Reading the interface between a nanobody and a HigA antitoxin

The target is a bacterial addiction module antidote protein of the HigA family, the antitoxin half of a toxin-antitoxin pair.

Target sequence: MKTRDRRPTSVGEMLKEEFLLPLGLTQREFAEHLGLEVKAINRLVNNKTSISPIMALKIASALGTTPEFWMNLQIANDLWELKNSDIELPRPISA

The binder is a nanobody, numbered sequentially along its chain rather than by an antibody scheme.

Starting design: QVQLQESGGGLVQAGGSLRLSCAASGSISGVIYMGWYRQAPGKEREFVATIFGSGSTRYADSVKGRFTISRDNAKNTVYLQMNSLKPEDTAVYYCAVNRQSVRSPNSVDLYWGQGTQVTVSS

Modelled complex:
């Protein structure tokens, strides 16, 4: 499978570069607002974990996005990685 | 495809007040937040204040209690009321709008105005 797009922004990059930094929010402040350990936010920002649906709901509520924005971004990144890997895919089912 | 026009800058004596305006036009659906930033000569641009679609606001510590951000949703205009101005507030003030991209649904577009000069004399 080929992809025509360049690598999408990672969830961590999106959170840090387009929200936290421009809003003047530290990872600690953001974690406290969400009721989370700062480690949880740090791992997400550094792409050490995928975003879960519950995390997407919390982040979306806090930042004024939809939760689907975050989940779809994660899906786009995951599919991009696989499409640019050496994965072998089955042939279409056809007549 | 969003245009931002700041106004209201100028020269003011320390202790004085100014009100900045930023009118947004163009394709303005999907706005997540609007805000003000400033850049003094030889320094990096810094966060000043933000207002979210919900009406929630956030301020840099250096301006809390002196500056107030507000928004007129009908006019798509954001304001920065600046009171008790100090010489260290001297900077070019930029309006910014962050909105969900219509071209790439998994991204945002951050737009910037051209800036308005604020000079506070002692």
């Amino acid at each position: 499978m080929k992809t025509r797009d360049r690598r999408p922004t990672s969830v961590g990059e999106m959170l840090k570069e387009e929200f936290l930094l421009p809003l003047g929010l530290t990872q600690r402040e953001f974690a406290e607002h969400l009721g989370l350990e700062v480690k949880a936010i740090n791992r997400l920002v550094n792409n050490k974990t995928s975003i879960s649906p519950i995390m997407a709901l919390k982040i979306a509520s806090a930042l004024g996005t939809t939760p689907e924005f975050w989940m779809n971004l994660q899906i786009a990144n995951d599919l991009w990685e696989l499409k640019n890997s050496d994965i072998e895919l089955p042939r279409p089912i056809s007549a | 495809q969003v245009q931002l026009q700041e106004s209201g800058g100028g020269l003011v004596q320390a202790g004085g007040s100014l009100r900045l305006s930023c009118a947004a036009s163009g394709s303005i659906s999907g706005v997540i937040y609007m805000g003000w930033y400033r850049q003094a000569p030889g320094k990096e641009r810094e966060f000043v204040a933000t207002i979210f679609g919900s009406g929630s606001t956030r301020y840099a510590d250096s301006v809390k209690g002196r500056f107030t951000i507000s928004r007129d949703n009908a006019k798509n205009t954001v304001y920065l009321q600046m009171n008790s101005l100090k010489p260290e507030d001297t900077a070019v003030y930029y309006c910014a709008v962050n909105r969900q991209s219509v071209r790439s649904p998994n991204s945002v577009d951050l737009y910037w105005g051209q800036g308005t000069q604020v000079t506070v004399s002692s």

The site on the target is mostly helical. One stretch includes Met14, Glu18, Phe19, Pro22 and Leu23, then the loop residues Gly24 and Leu25, and Glu29 beyond. Another runs from Leu63 through the loop at Gly64 to Thr66, and on to Phe69, Asn72, Leu73 and Ala76.

All structures and effects described here are unverified computed predictions, not measurements. Each trial alters the working design, the best so far, which is initially the starting design. Substituted residues always belong to the binder.

Q: Asn98, in CDR3, hydrogen-bonds to the backbone of the target's Glu18. Could aspartate in place of Asn98 cost the binder some of its grip?

A: Yes, the predicted grip loosens greatly, and the variant is dropped. It has no reliable modelled position on the target. Aspartate lacks the amide hydrogen-bond donor and brings negative charge close to a glutamate, both plausible causes.

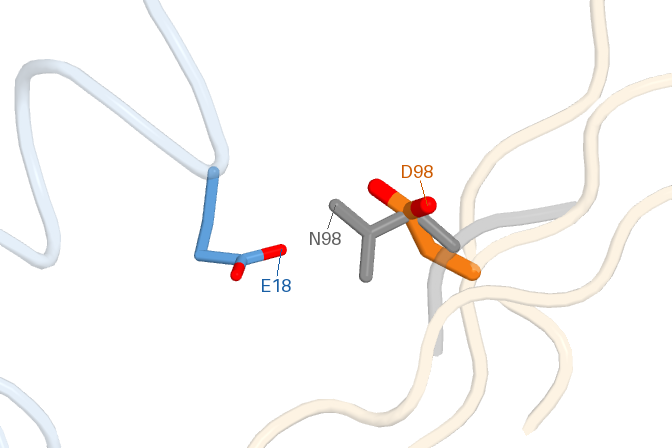
Aspartate in place of Asn98 near target Glu18, with the variant laid onto the earlier design's pose, the old side chain gray, the new one orange and target residues blue. Dashes in these pictures mark polar contacts in a single prediction; some don't hold up in repeat predictions, and the text doesn't count them.

Q: Arg58, in CDR2, hydrogen-bonds to the backbone of the target's Leu23 and Gly24, lies against Leu25 and forms a salt bridge with Glu29. Asn106, in CDR3, contacts the target's Asn72 and Leu73. What happens to binding with asparagine in place of Arg58 and arginine in place of Asn106?

A: Predicted binding decreases sharply, and neither is kept. The variant cannot be placed with confidence. Losing the reach and charge of Arg58 is a likely cause, though this trial cannot separate the two substitutions.

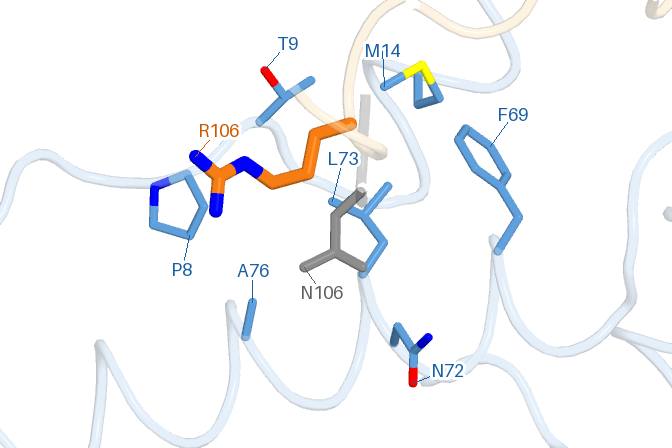
Arginine in place of Asn106, with target Phe69, Asn72, Leu73 and Ala76 among the residues drawn.

Q: Ile32, in CDR1, rests on the target's Phe19, Gly64 and Thr65, while Pro105, in CDR3, only grazes its Phe69. Could valine in place of Ile32, with lysine in place of Pro105, weaken the interaction?

A: Yes, it is predicted to weaken, so both are dropped. Val32 keeps the same partners, and Lys105 meets the target's Asn72. The binder's Gln100 gains hydrogen bonds to target Thr66, while its Tyr33 loses touch with target Phe19. These mixed changes do not clearly explain the result.

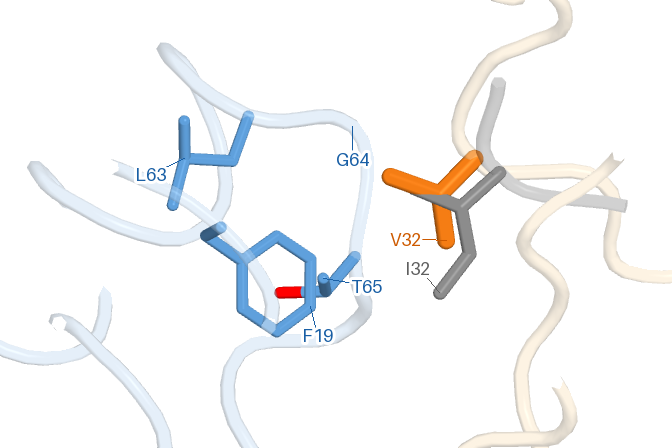
Valine in place of Ile32, beside target Phe19, Leu63, Gly64 and Thr65.

Q: Ser107, in CDR3, brushes the target's Met14 and Phe69. Is the nanobody a worse binder with tryptophan in place of Ser107?

A: Yes, it is expected to bind worse, and serine stays. Trp107 lies against the target's Thr9 instead, which suggests that its large ring fits poorly near Met14 and Phe69.

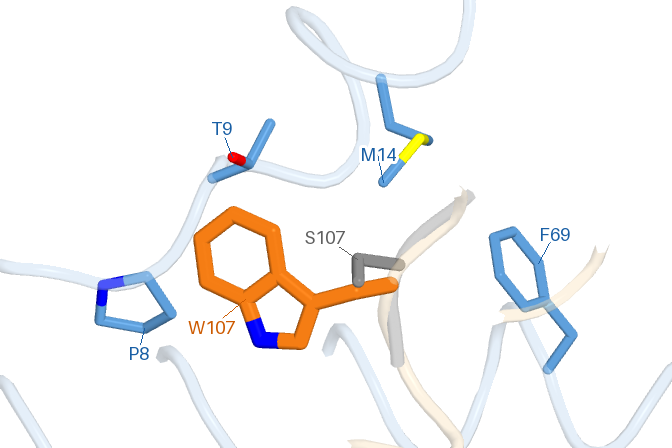
Tryptophan in place of Ser107, with target Pro8, Thr9, Met14 and Phe69.

Q: Tyr33, in CDR1, hydrogen-bonds to the backbone of the target's Glu18 and leans on Phe19 and Leu23. Is the variant with glutamine in place of Tyr33 worse at binding than the working design?

A: Yes, it is predicted to be far worse and is discarded. No dependable binding arrangement emerges. Glutamine can still form hydrogen bonds, but it probably cannot replace an aromatic ring against these hydrophobic residues.

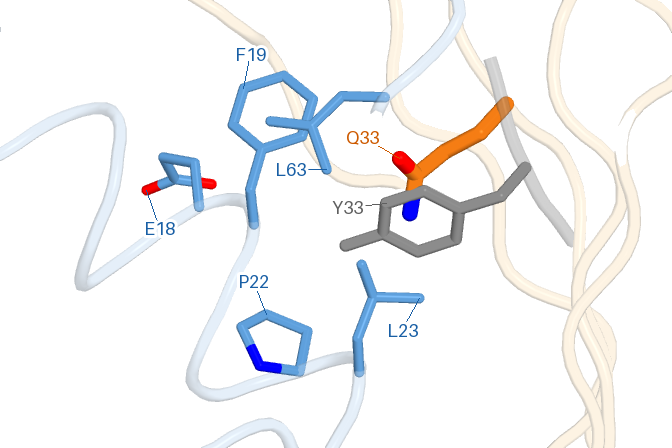
Glutamine in place of Tyr33, with target Glu18, Phe19, Pro22, Leu23 and Leu63.

Q: In CDR3, Val108 nestles among the target's Met14, Glu18, Phe19 and Phe69, and Leu110 skims its Glu18. Could histidine in place of Val108, with methionine in place of Leu110, cost the binder some grip?

A: Yes, the computed grip is far looser, and neither carries forward. The variant's placement is uncertain. Histidine may be too large and polar for the space valine fills, although methionine could share the blame.

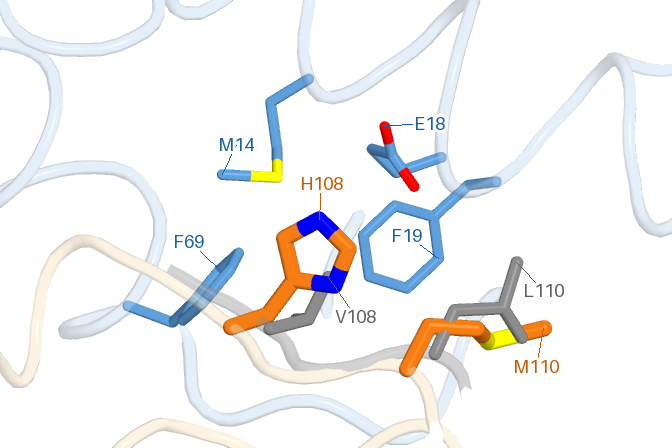
Histidine in place of Val108 and methionine in place of Leu110, with target Met14, Glu18, Phe19 and Phe69.

Q: Asn98 still makes its hydrogen bond to the backbone of target Glu18. What happens to binding with lysine in place of Asn98?

A: Predicted binding increases, and this becomes the working design. Lys98 keeps the hydrogen bond and adds a salt bridge with Glu18, although the binder's Tyr33 loses its own bond to Glu18 and its contact with Phe19. Together with the aspartate result, this suggests that the position rewards a charge opposite to the glutamate's.

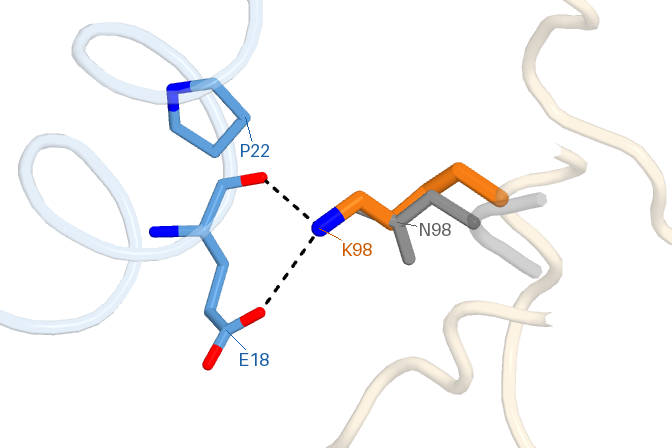
Lysine in place of Asn98, beside target Glu18 and Pro22.

Q: Phe52, in CDR2, covers the target's Leu23 and Leu63, and Arg58 engages its Leu23, Gly24, Leu25 and Glu29. Could methionine in place of Phe52, with tryptophan in place of Arg58, weaken the interaction?

A: Yes, it likely weakens it in the model, so neither is adopted. Met52 reaches only Leu23. Trp58 keeps Leu25 but makes neither the hydrogen bonds nor the salt bridge, and the binder's Asn106 loses target Asn72. The missing polar bonds and reduced hydrophobic cover may both contribute.

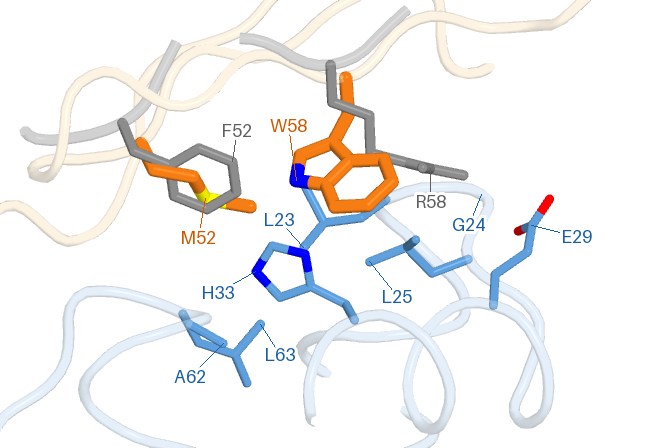
Tryptophan in place of Arg58 and methionine in place of Phe52, with target residues including Leu23, Gly24, Leu25, Glu29 and Leu63.

Q: Ser107 remains in light contact with the target's Met14 and Phe69. Is the nanobody a worse binder with alanine in place of Ser107?

A: No, it is predicted to bind about the same, and the working design stands. Ala107 brushes the same residues, so the serine hydroxyl appears to contribute little.

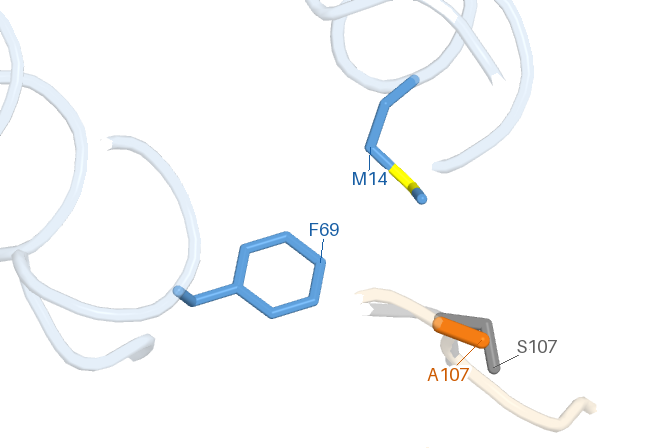
Alanine in place of Ser107, near target Met14 and Phe69.

Q: Tyr33 now rests only on the target's Leu23, and Leu110 has no lasting contact. Is the variant with phenylalanine in place of Tyr33 and threonine in place of Leu110 worse at binding?

A: No, it is predicted to be better, and both join the working design. Phe33 contacts the target's Phe19 as well as Leu23, Thr110 grazes its Glu18, and the binder's Lys98 settles against Glu18. A ring without a hydroxyl may suit this hydrophobic spot, but neither substitution can be credited alone.

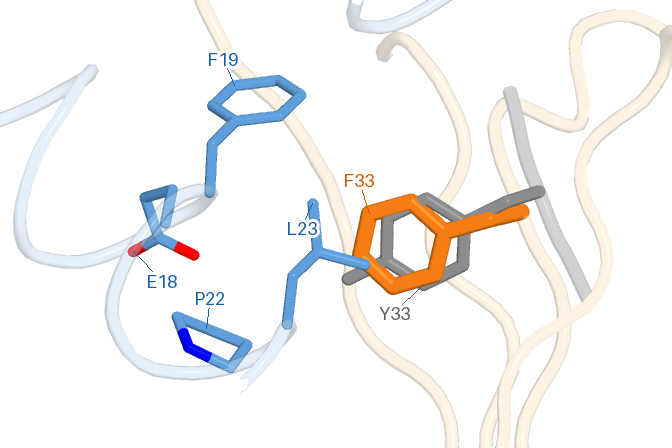
Phenylalanine in place of Tyr33, with target Glu18, Phe19, Pro22 and Leu23.

Q: Gln100, in CDR3, lies against the target's Phe69. Could leucine in place of Gln100 cost the binder some grip?

A: No, the predicted grip stays about as before, and glutamine remains. Leu100 also touches only Phe69, so added hydrophobicity alone seems to gain little.

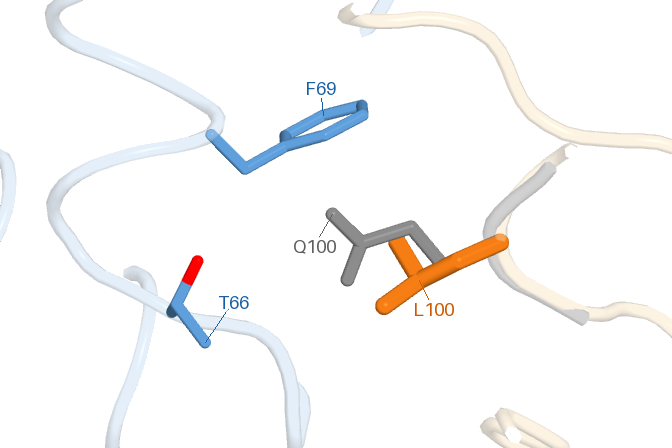
Leucine in place of Gln100, near target Thr66 and Phe69.

Q: Ser107 still grazes the target's Met14 and Phe69. What happens to binding with alanine in place of Ser107, now alongside Phe33 and Thr110?

A: Predicted binding stays put, and alanine is not adopted. Its faint contacts match serine's, again suggesting a dispensable hydroxyl.

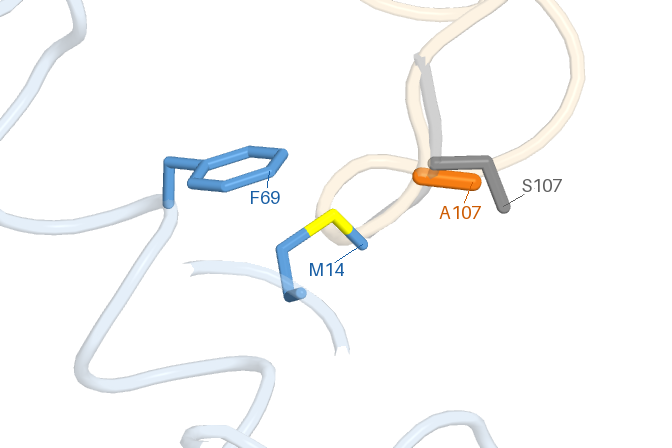
Alanine in place of Ser107, shown with target Met14 and Phe69.

Q: Could aspartate in place of Ser107, at that same light contact with target Met14 and Phe69, weaken the interaction?

A: Unlikely; the computed interaction stays similar, and serine is retained. Asp107 skims the same pair. With only tryptophan doing harm, size seems to matter more here than charge.

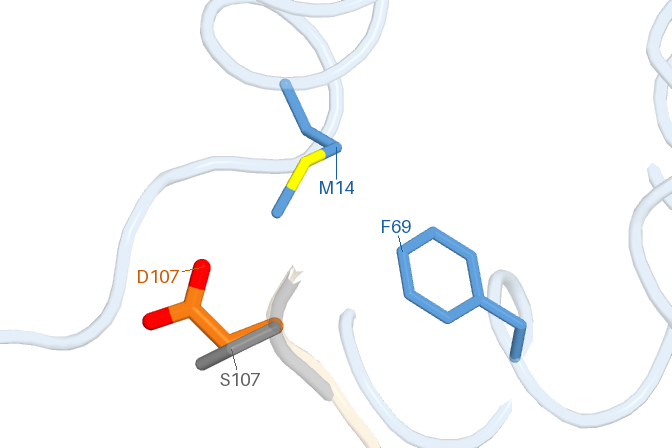
Aspartate in place of Ser107, near target Met14 and Phe69.

Q: Asn106 touches the target's Asn72 and Leu73. Is the nanobody a worse binder with arginine in place of Asn106 as the only substitution?

A: No, it is expected to bind about the same, and asparagine stays. Arg106 additionally reaches target Ala76, and the binder's Gln100 gains a hydrogen bond to the backbone of target Thr66, with no evident benefit. This points to the loss of Arg58 as the trouble in the earlier pairing, although the working design has since changed.

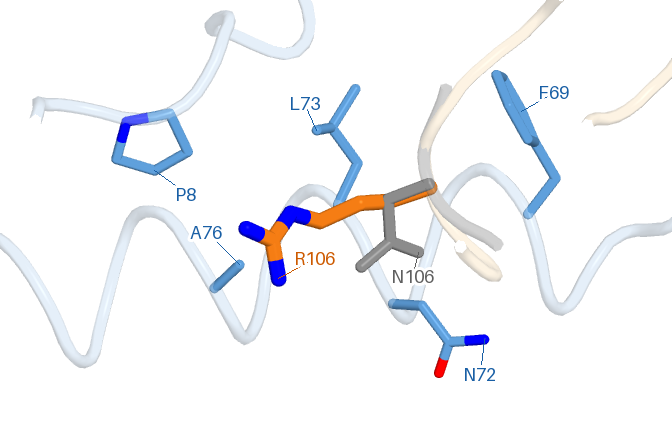
Arginine in place of Asn106, with target Pro8, Phe69, Asn72, Leu73 and Ala76.

Q: Gln100 still rests on the target's Phe69. Is the variant with phenylalanine in place of Gln100 worse at binding?

A: No, it is modelled as better and becomes the working design. Phe100 contacts target Thr65 as well as Phe69. A broad aromatic ring probably spans surface that glutamine and leucine leave uncovered.

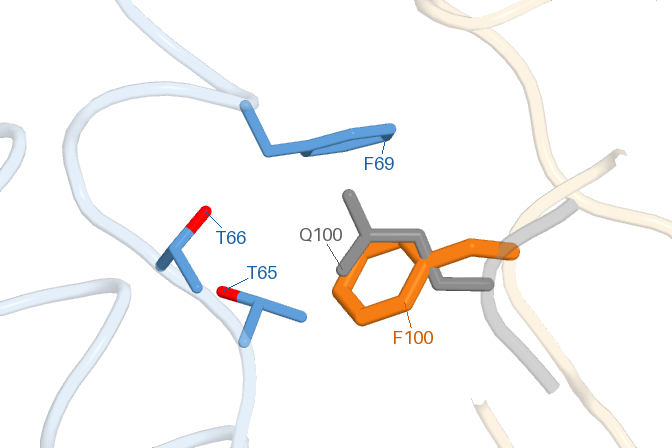
Phenylalanine in place of Gln100, with target Thr65, Thr66 and Phe69.

Q: Ile32 contacts the target's Phe19 and Thr65, and Val108 sits among its Met14, Glu18, Phe19 and Phe69. Could serine in place of Ile32, with tyrosine in place of Val108, cost the binder some grip?

A: Yes, the predicted grip loosens greatly, and both are dropped. No trustworthy complex emerges. Serine gives up hydrophobic surface, and tyrosine, like histidine, may crowd the valine's niche; either could be responsible.

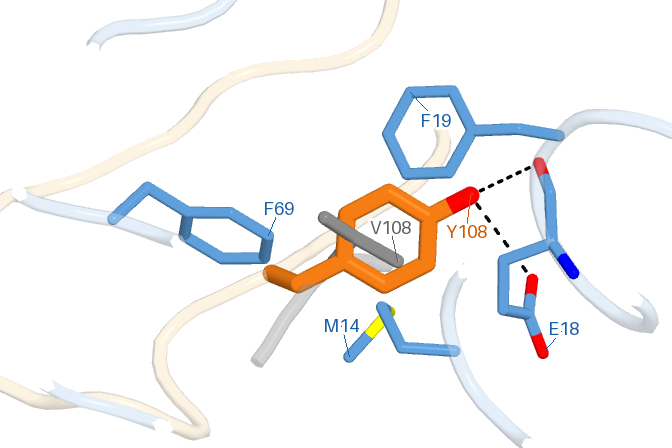
Tyrosine in place of Val108, with target Met14, Glu18, Phe19 and Phe69.

The best design overall carries Phe33, Lys98, Phe100 and Thr110. It is predicted to bind far better than the starting design, with a confidently modelled interface.

Final design: QVQLQESGGGLVQAGGSLRLSCAASGSISGVIFMGWYRQAPGKEREFVATIFGSGSTRYADSVKGRFTISRDNAKNTVYLQMNSLKPEDTAVYYCAVKRFSVRSPNSVDTYWGQGTQVTVSS

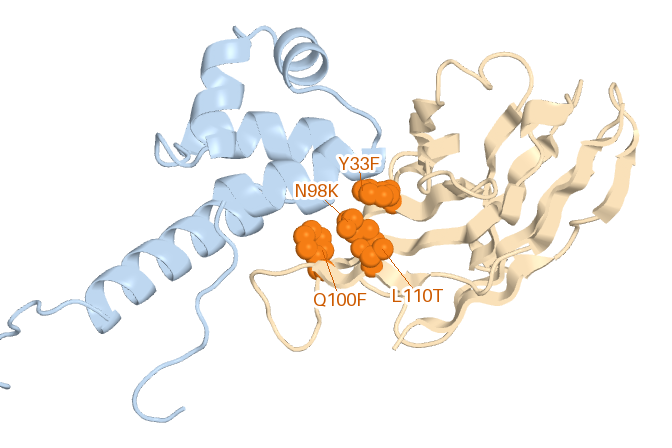
The whole final complex, with the target pale blue, the binder pale orange and the side chains that differ from the start as orange spheres.

The predictions favor hydrophobic cover over the target's Phe19, Leu23, Leu63 and Phe69, supplied by aromatic rings at binder positions 33, 52 and 100, with Ile32 and a compact Val108. The binder's Tyr37, Phe47 and Thr50, never varied, also meet the target around Pro22 and Leu23. Positive side chains are favored opposite the glutamates: Lys98 at target Glu18, and Arg58 at target Glu29 and the nearby loop backbone. Position 106 tolerates asparagine or arginine, and position 107 accepts small residues.

The predictions argue against aspartate at 98, glutamine at 33 and tryptophan at 107. They also discourage replacing Arg58, shrinking Ile32 or putting a ring at 108, though those lessons rest on paired substitutions and are less certain.